Designing a minibinder against a bacterial OsmC family peroxiredoxin

The target is a bacterial OsmC family peroxiredoxin with this sequence: MSLTVQYRGGMSFVGRGPSGHPIPMDAAQEVGGGDTAPRPMELILAALGGCSGIDVVHILRKMRIPFDALEIRLHGTRRDEHPRRFTSIEVEYVFRGAGLADKRARLEEAVRLSQEKYCSVAAMLNQSAPISWRVTVEDNAQ

The starting binder has this sequence: NEEEYERKLMILFGAKDKDELEKKSDKFAIKYMDFERANGNEDFYEFTLEEMLKAALEHPELIQ

Co-folded model of the target and the binder:
Amino acid sequence: MSLTVQYRGGMSFVGRGPSGHPIPMDAAQEVGGGDTAPRPMELILAALGGCSGIDVVHILRKMRIPFDALEIRLHGTRRDEHPRRFTSIEVEYVFRGAGLADKRARLEEAVRLSQEKYCSVAAMLNQSAPISWRVTVEDNAQ
Amino acid sequence: NEEEYERKLMILFGAKDKDELEKKSDKFAIKYMDFERANGNEDFYEFTLEEMLKAALEHPELIQ
Repeated sequence: MSLTVQYRGGMSFVGRGPSGHPIPMDAAQEVGGGDTAPRPMELILAALGGCSGIDVVHILRKMRIPFDALEIRLHGTRRDEHPRRFTSIEVEYVFRGAGLADKRARLEEAVRLSQEKYCSVAAMLNQSAPISWRVTVEDNAQ
Repeated sequence: NEEEYERKLMILFGAKDKDELEKKSDKFAIKYMDFERANGNEDFYEFTLEEMLKAALEHPELIQ
């Protein structure tokens, strides 16, 4: 896979890969950026959530488990000194839908398969920032 | 119909009840997903009981 990152002035950059969709990046104003786009480190977490989320949706469709919503919440702990890389990442998969509480074990299996087998981003990140995860089911009872 | 597909899958998977059928169906679905990807088929689709039965009859080696 190949991707180009183009300088756009200030501290702003735009990446474009094979899909052709733009990936804007900028720095915080405190360090002289424009604050016009996500920081590069946000994209690391977003890539993990997106890659794993796509796996989980696919697996749950194969397991025939419908759901109304999925939110993936990520927290990366960073070093205090440079390089301020992630040293660990916590991931919470929040599912909402009817009858999902009775399917928790199957939801966890889908997430485990993503994290341990299918998610390329998780495989890369685990080598330097161990990932822990959990599943939360929010009840739709009304 | 769904009850007929379920009954045939129970026989084919050697499942004694619906709980065992569910576990075996999940394992088969994952193996079949891997099989499709290995053969260049990465299509996103929902796996119906009819589709699962057809896949299991065509690829009994994936049943465990």

All structures and outcomes here are computed rather than measured, and real binding may differ.

The binder's Glu22, in helix 2, rests against the target's Arg106 and forms a salt bridge with it. What happens if we change Glu22 to Phe?

Prediction: The edit is expected to hurt, so the starting design remains the running best. Phe22 still lies against Arg106, but a neutral ring apparently cannot replace the charge pairing.

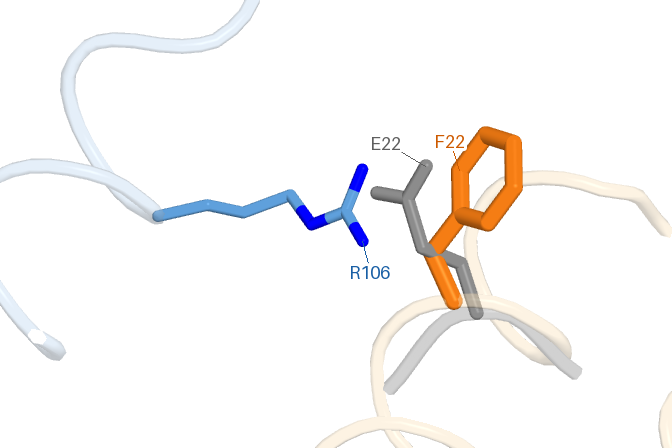
Glu22 to Phe beside the target's Arg106, with the old side chain in gray, the new one in orange and the target in blue. Throughout, dashed lines are the polar contacts of just the one model drawn; the discussion ignores those that don't recur across predictions.

Ser25, on the same binder helix, has no lasting contact with the target. Does changing Ser25 to Ala matter?

Prediction: The computed effect is about neutral, and serine stays. Alanine makes no lasting contact either, which probably explains why.

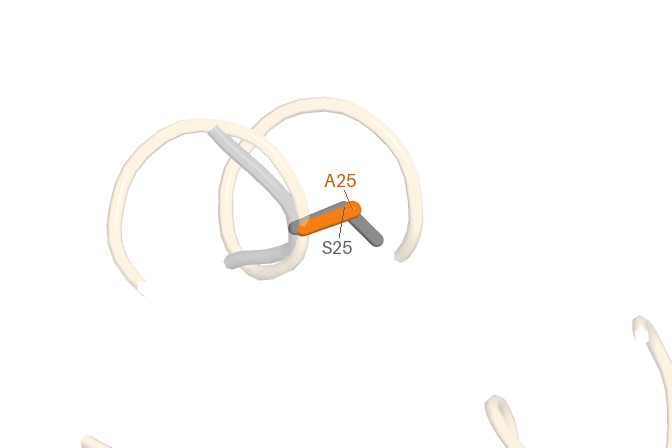
Ser25 to Ala, with no target residue near enough to show.

Farther along helix 2, the binder's Glu36 forms a salt bridge with the target's Lys62. How does Glu36 to Trp fare?

Prediction: This variant is less likely to bind, by the model, and is set aside. Trp36 finds no stable partner, the binder's Ile30 loses the target's Met63, and the binder's Phe44 loses the target's Ile54 and His58. The missing salt bridge is a likely cause, and the bulky ring may also unsettle its neighbors.

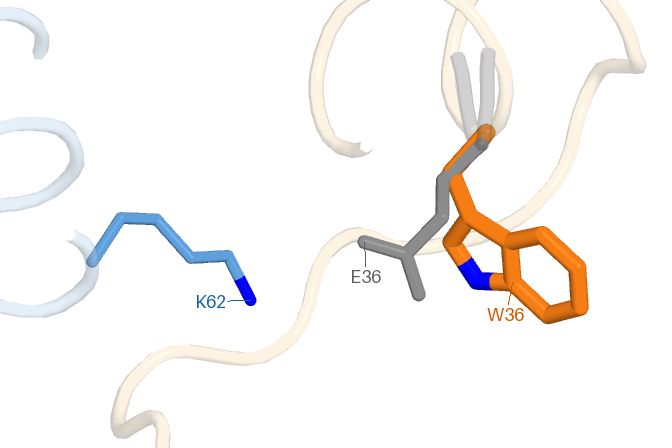
Glu36 to Trp beside the target's Lys62.

The binder's Ala29, in helix 2, touches the target's Lys62. In the following loop, Phe44 lies against the target's Ile54 and His58, while Tyr45 contacts Lys62 and hydrogen bonds to it. What comes of combining Ala29 to Gly, Phe44 to Tyr and Tyr45 to Asp?

Prediction: The predicted effect is positive, and this variant becomes the running best. Tyr44 keeps His58 and adds a backbone hydrogen bond with the target's Arg61, while Gly29 only grazes Lys62 and Asp45 hardly reaches Arg61. The binder's Asp43 gains a backbone hydrogen bond with Lys62, though its Ile30 loses the target's Met63. The new bonds may seat the loop better, but no single edit can take the credit.

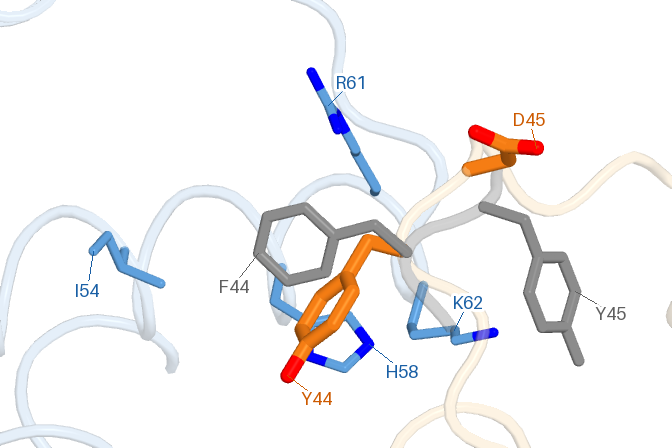
Phe44 to Tyr and Tyr45 to Asp among the target's Ile54, His58, Arg61 and Lys62.

Over in helix 1, the binder's Lys8 has no regular partner on the target. What should we expect from Lys8 to Arg?

Prediction: Modelled binding is essentially unchanged, and the edit is not kept. Arg8 preserves the charge and also finds no partner, so the interface probably sees little difference.

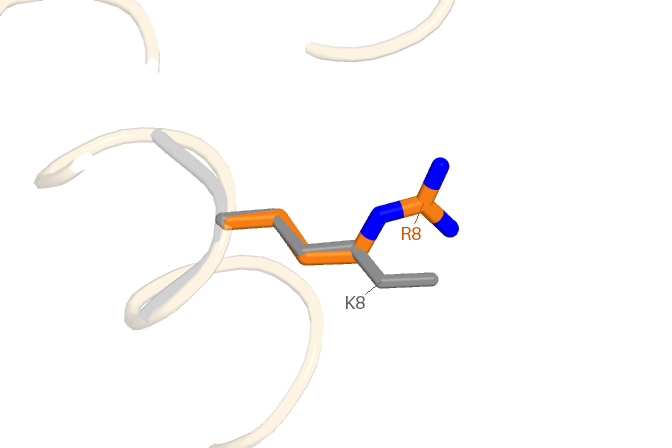
Lys8 to Arg, with no target residue within drawing range.

The binder's loop residue Glu46 leans on the target's Arg61. What does Glu46 to Met do?

Prediction: The edit is computed to be favorable and joins the running best. Met46 keeps Arg61 and also reaches the target's Arg64 and Pro66. A flexible, nonpolar side chain plausibly suits the proline ring and the hydrocarbon stretches of the two arginines.

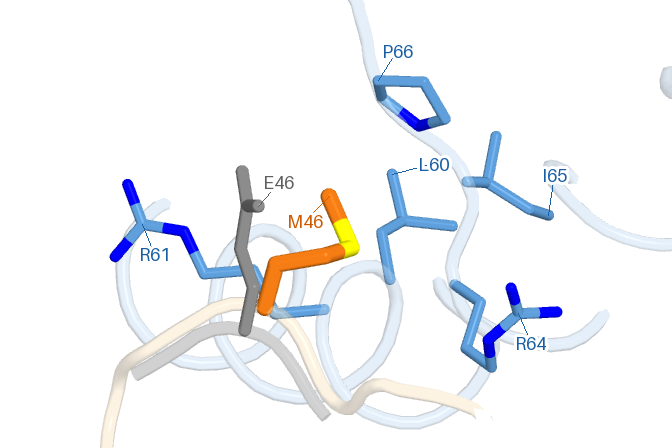
Glu46 to Met near the target's Arg61, Arg64 and Pro66.

In helix 2, the binder's Arg37 hydrogen bonds to the target's His58 and lies against its Tyr118. What if we change Arg37 to Glu?

Prediction: The edit is predicted to diminish binding greatly, so arginine stays. The variant cannot be placed reliably on the target, leaving its contacts unknown. Shorter and oppositely charged, glutamate probably cannot supply arginine's reach or hydrogen bonding.

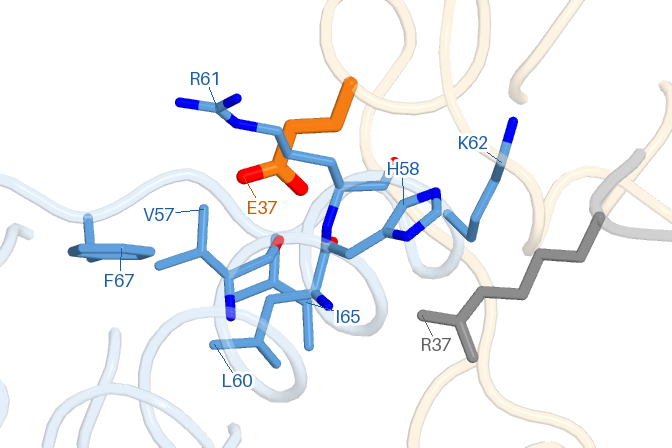
Arg37 to Glu, overlaid on the earlier design's pose, near the target's His58, Arg61 and Lys62.

The binder's Asp26, also in helix 2, touches the target's Met63 and forms a salt bridge with its Arg106. How does Asp26 to Glu, one carbon longer, turn out?

Prediction: The predicted effect is strongly negative, and aspartate is retained. Glu26 keeps both interactions and even adds packing against Arg106, so the contacts do not explain the result.

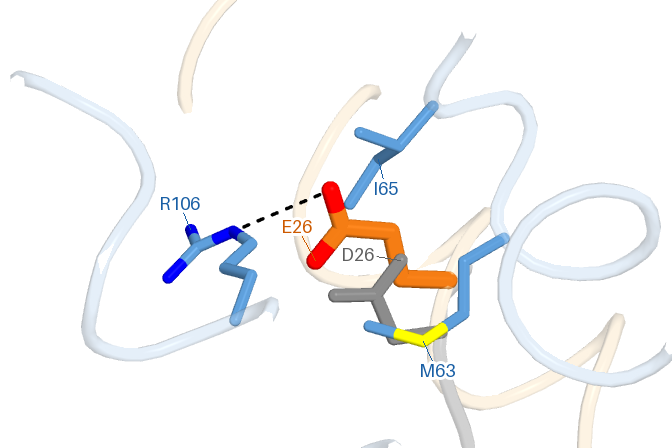
Asp26 to Glu with the target's Met63, Ile65 and Arg106.

In the binder's loop, Met46 touches the target's Arg61, Arg64 and Pro66. Its neighbor Phe47 rests on the target's Lys62 and makes backbone hydrogen bonds with Arg61 and Arg64, while Thr48 just brushes Arg64. What follows from Met46 to Asn, Phe47 to Glu and Thr48 to Tyr?

Prediction: By the model, this variant is far less likely to bind, and it is dropped. No dependable arrangement of the complex emerges. Replacing two nonpolar side chains with polar ones may undo the loop's packing, though the three effects cannot be separated.

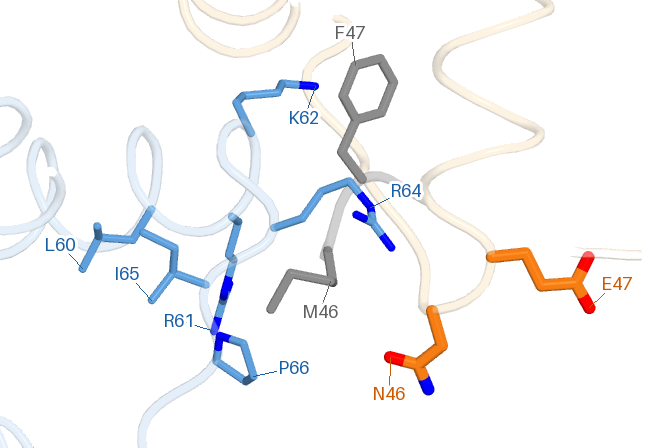
Met46 to Asn and Phe47 to Glu, overlaid on the earlier design's pose, near the target's Arg61, Lys62, Arg64 and Pro66.

Asn41, in the same binder loop, makes no consistent contact with the target. What is your guess for Asn41 to Ile?

Prediction: The edit is expected to help and is carried forward. Ile41 has no consistent contact either, and the binder's Asp43 loses its backbone hydrogen bond with the target's Lys62. The contacts offer no explanation, although a change in the loop's preferred shape is possible.

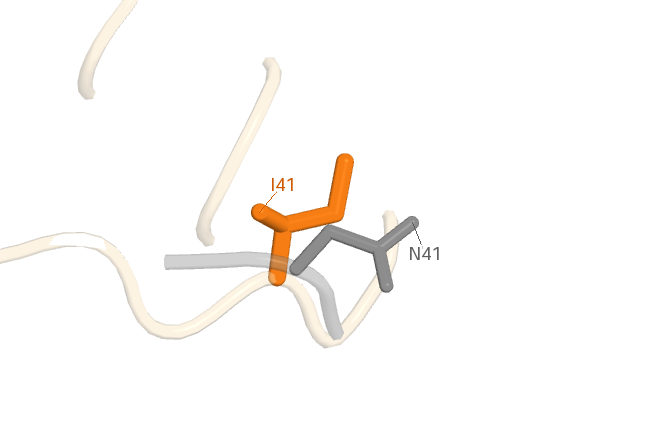
Asn41 to Ile, with no target residue close enough to appear.

The binder's Asp34, in helix 2, forms a salt bridge with the target's Lys117, and both touches and hydrogen bonds to its Tyr118. Where does Asp34 to Tyr lead?

Prediction: The change is computed to be highly unfavorable and is discarded. Tyr34 still touches Tyr118, but both polar bonds are gone, suggesting that this spot needs the carboxylate more than a larger surface.

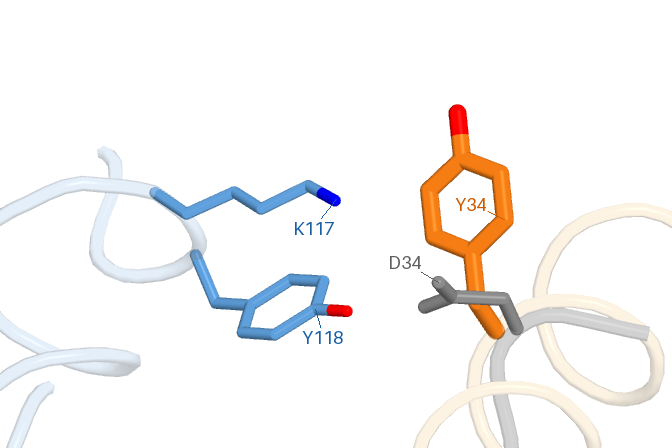
Asp34 to Tyr beside the target's Lys117 and Tyr118.

Along binder helix 2, Glu22 pairs with the target's Arg106, Glu36 pairs with the target's Lys62, and Tyr32 skims that same lysine. What about Glu22 to Ala, Tyr32 to Leu and Glu36 to Met together?

Prediction: The combination is expected to hurt badly, so the running best stands. The binder's placement becomes uncertain. Removing two salt bridges is a plausible cause, in line with the earlier single edits at positions 22 and 36, but Leu32 may contribute too.

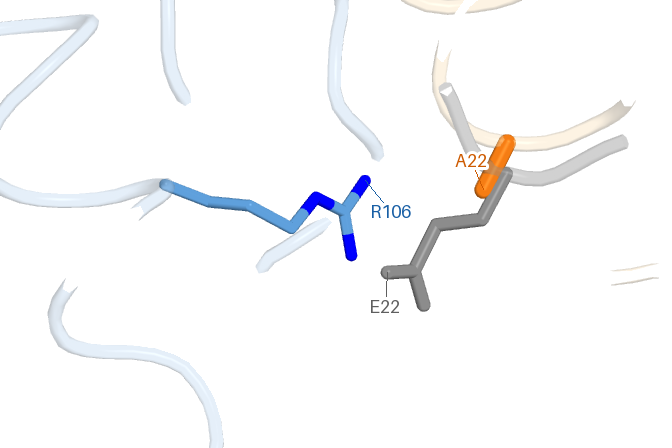
Glu22 to Ala beside the target's Arg106.

In the running best, Arg37 now forms a salt bridge with the target's Asp55 as well as bonding to its His58. The binder's Glu36 pairs with the target's Lys62, and Leu49, in binder helix 3, rests on the target's Arg64. How do Glu36 to Ile, Arg37 to Pro and Leu49 to Ser fare?

Prediction: These edits are predicted to diminish binding sharply, and none is kept. The model gives no trustworthy complex. Two charged side chains and a nonpolar one disappear at once, and proline may also distort helix 2.

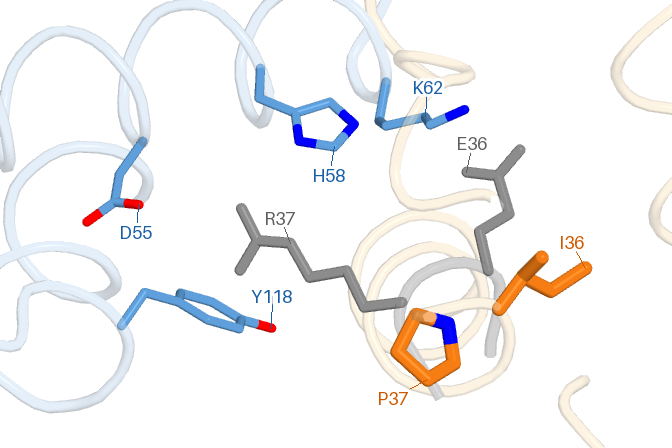
Arg37 to Pro and Glu36 to Ile, overlaid on the earlier design's pose, with the target's Asp55, His58, Lys62 and Tyr118.

The binder's Gly29 grazes the target's Lys62, its Arg37 engages the target's Asp55 and His58, and its Met46 covers the target's Arg61, Arg64 and Pro66. What results from Gly29 to Glu, Arg37 to His and Met46 to Ile?

Prediction: The predicted effect is very negative, and the running best is unchanged. The pose is too uncertain to read contacts from. Histidine may be too short to stand in for arginine, but either of the other edits could share the blame.

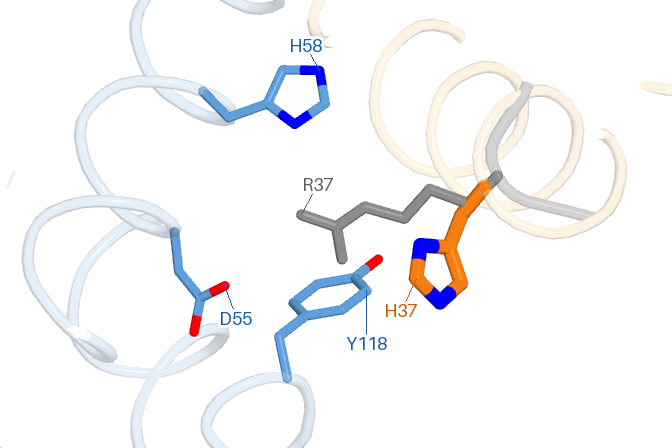
Arg37 to His with the target's Asp55, His58 and Tyr118.

Again the binder's Arg37 starts out bonded to the target's Asp55 and His58. Phe47 in the binder's loop meets the target's Arg61, Lys62 and Arg64, and Met52 in binder helix 3 lightly touches the latter two. What happens with Arg37 to Met, Phe47 to Trp and Met52 to Glu?

Prediction: The set is computed to be unfavorable and is left behind. Met37 trades its polar bonds for contact with the target's Tyr118. Trp47 keeps Arg61 and Lys62 but loses the backbone hydrogen bond with Arg64, which now forms a salt bridge with Glu52. That gain seems not to cover the losses.

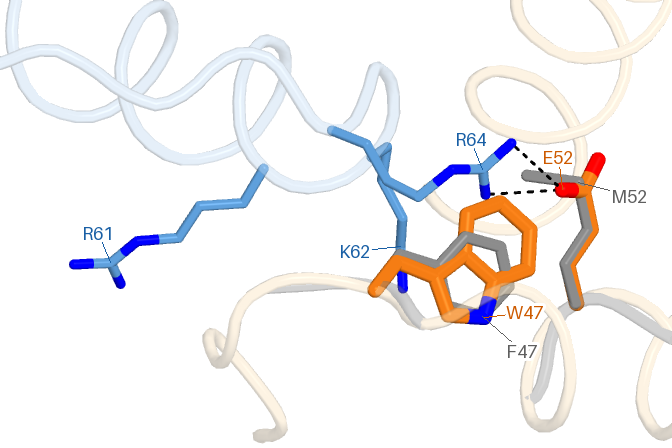
Phe47 to Trp and Met52 to Glu near the target's Arg61, Lys62 and Arg64.

The binder's Met33, in helix 2, nestles among the target's His58, Ile59, Lys62 and Tyr118. What would Met33 to Glu do?

Prediction: The variant is much less likely to bind, by the model, so methionine stays. Glu33 forms a salt bridge with Lys62 and keeps Tyr118, but leaves His58 and Ile59. Elsewhere, the binder's Arg37 shifts from His58 to Tyr118, its Asp26 loses the target's Met63, and the target's Arg61 swaps a hydrogen bond with binder Tyr44 for a salt bridge with binder Asp45. A charge probably fits poorly in this largely nonpolar niche.

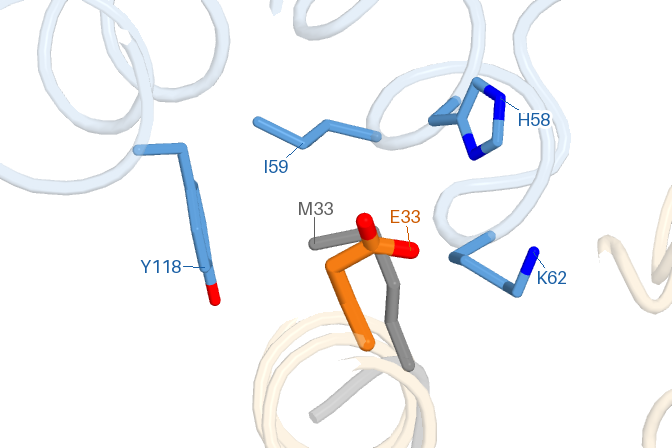
Met33 to Glu among the target's His58, Ile59, Lys62 and Tyr118.

The binder's Glu36 still holds its salt bridge with the target's Lys62. How does Glu36 to Ile do alone?

Prediction: It is expected to hurt and is not adopted. Ile36 only brushes the target's His58 and Lys62. That lysine loses contact with the binder's Met33, while gaining backbone hydrogen bonds with the binder's Asp43 and Asp45 and a salt bridge with Asp43. As with tryptophan, losing the acid at position 36 is the likely cost.

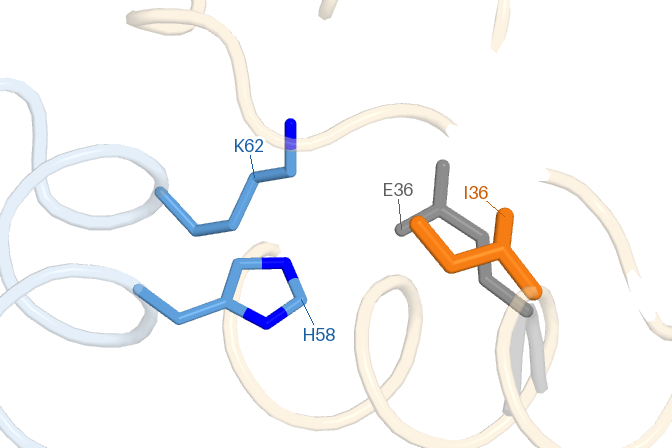
Glu36 to Ile beside the target's His58 and Lys62.

The best design overall carries Ala29 to Gly, Asn41 to Ile, Phe44 to Tyr, Tyr45 to Asp and Glu46 to Met. By the model, it is far more likely to bind than the starting design, and its interface is predicted with confidence.

Its sequence is: NEEEYERKLMILFGAKDKDELEKKSDKFGIKYMDFERANGIEDYDMFTLEEMLKAALEHPELIQ

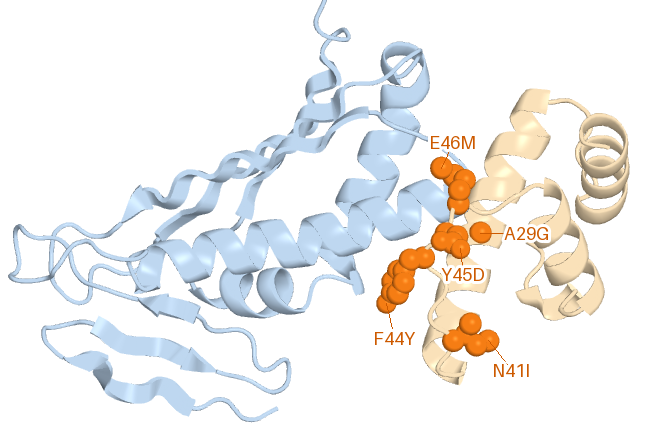
The whole final complex, with the target in pale blue, the binder in pale orange and the side chains that differ from the start as orange spheres.

What, then, does this target want from a binder? Along helix 2, the predictions favor acids facing the target's positive charges: Glu22 and Asp26 for Arg106, Asp34 for Lys117 and nearby Tyr118, and Glu36 for Lys62. Among these acids, the binder's nonpolar Ile30 covers the target's Leu113, its Met33 fills the niche by the target's Ile59, and its long, positive Arg37 reaches the target's Asp55 and His58.

In the binder's loop, the predictions favor backbone hydrogen bonds and aromatic or nonpolar packing, with Tyr44, Met46 and Phe47 lying along the target from His58 to Pro66, joined by Leu49 from helix 3. They also favor Ile41, for reasons the contacts do not reveal. They argue against trading the helix acids for uncharged side chains, lengthening Asp26, or putting an acid at position 33 or 37, and, less certainly, against making positions 46 and 47 polar.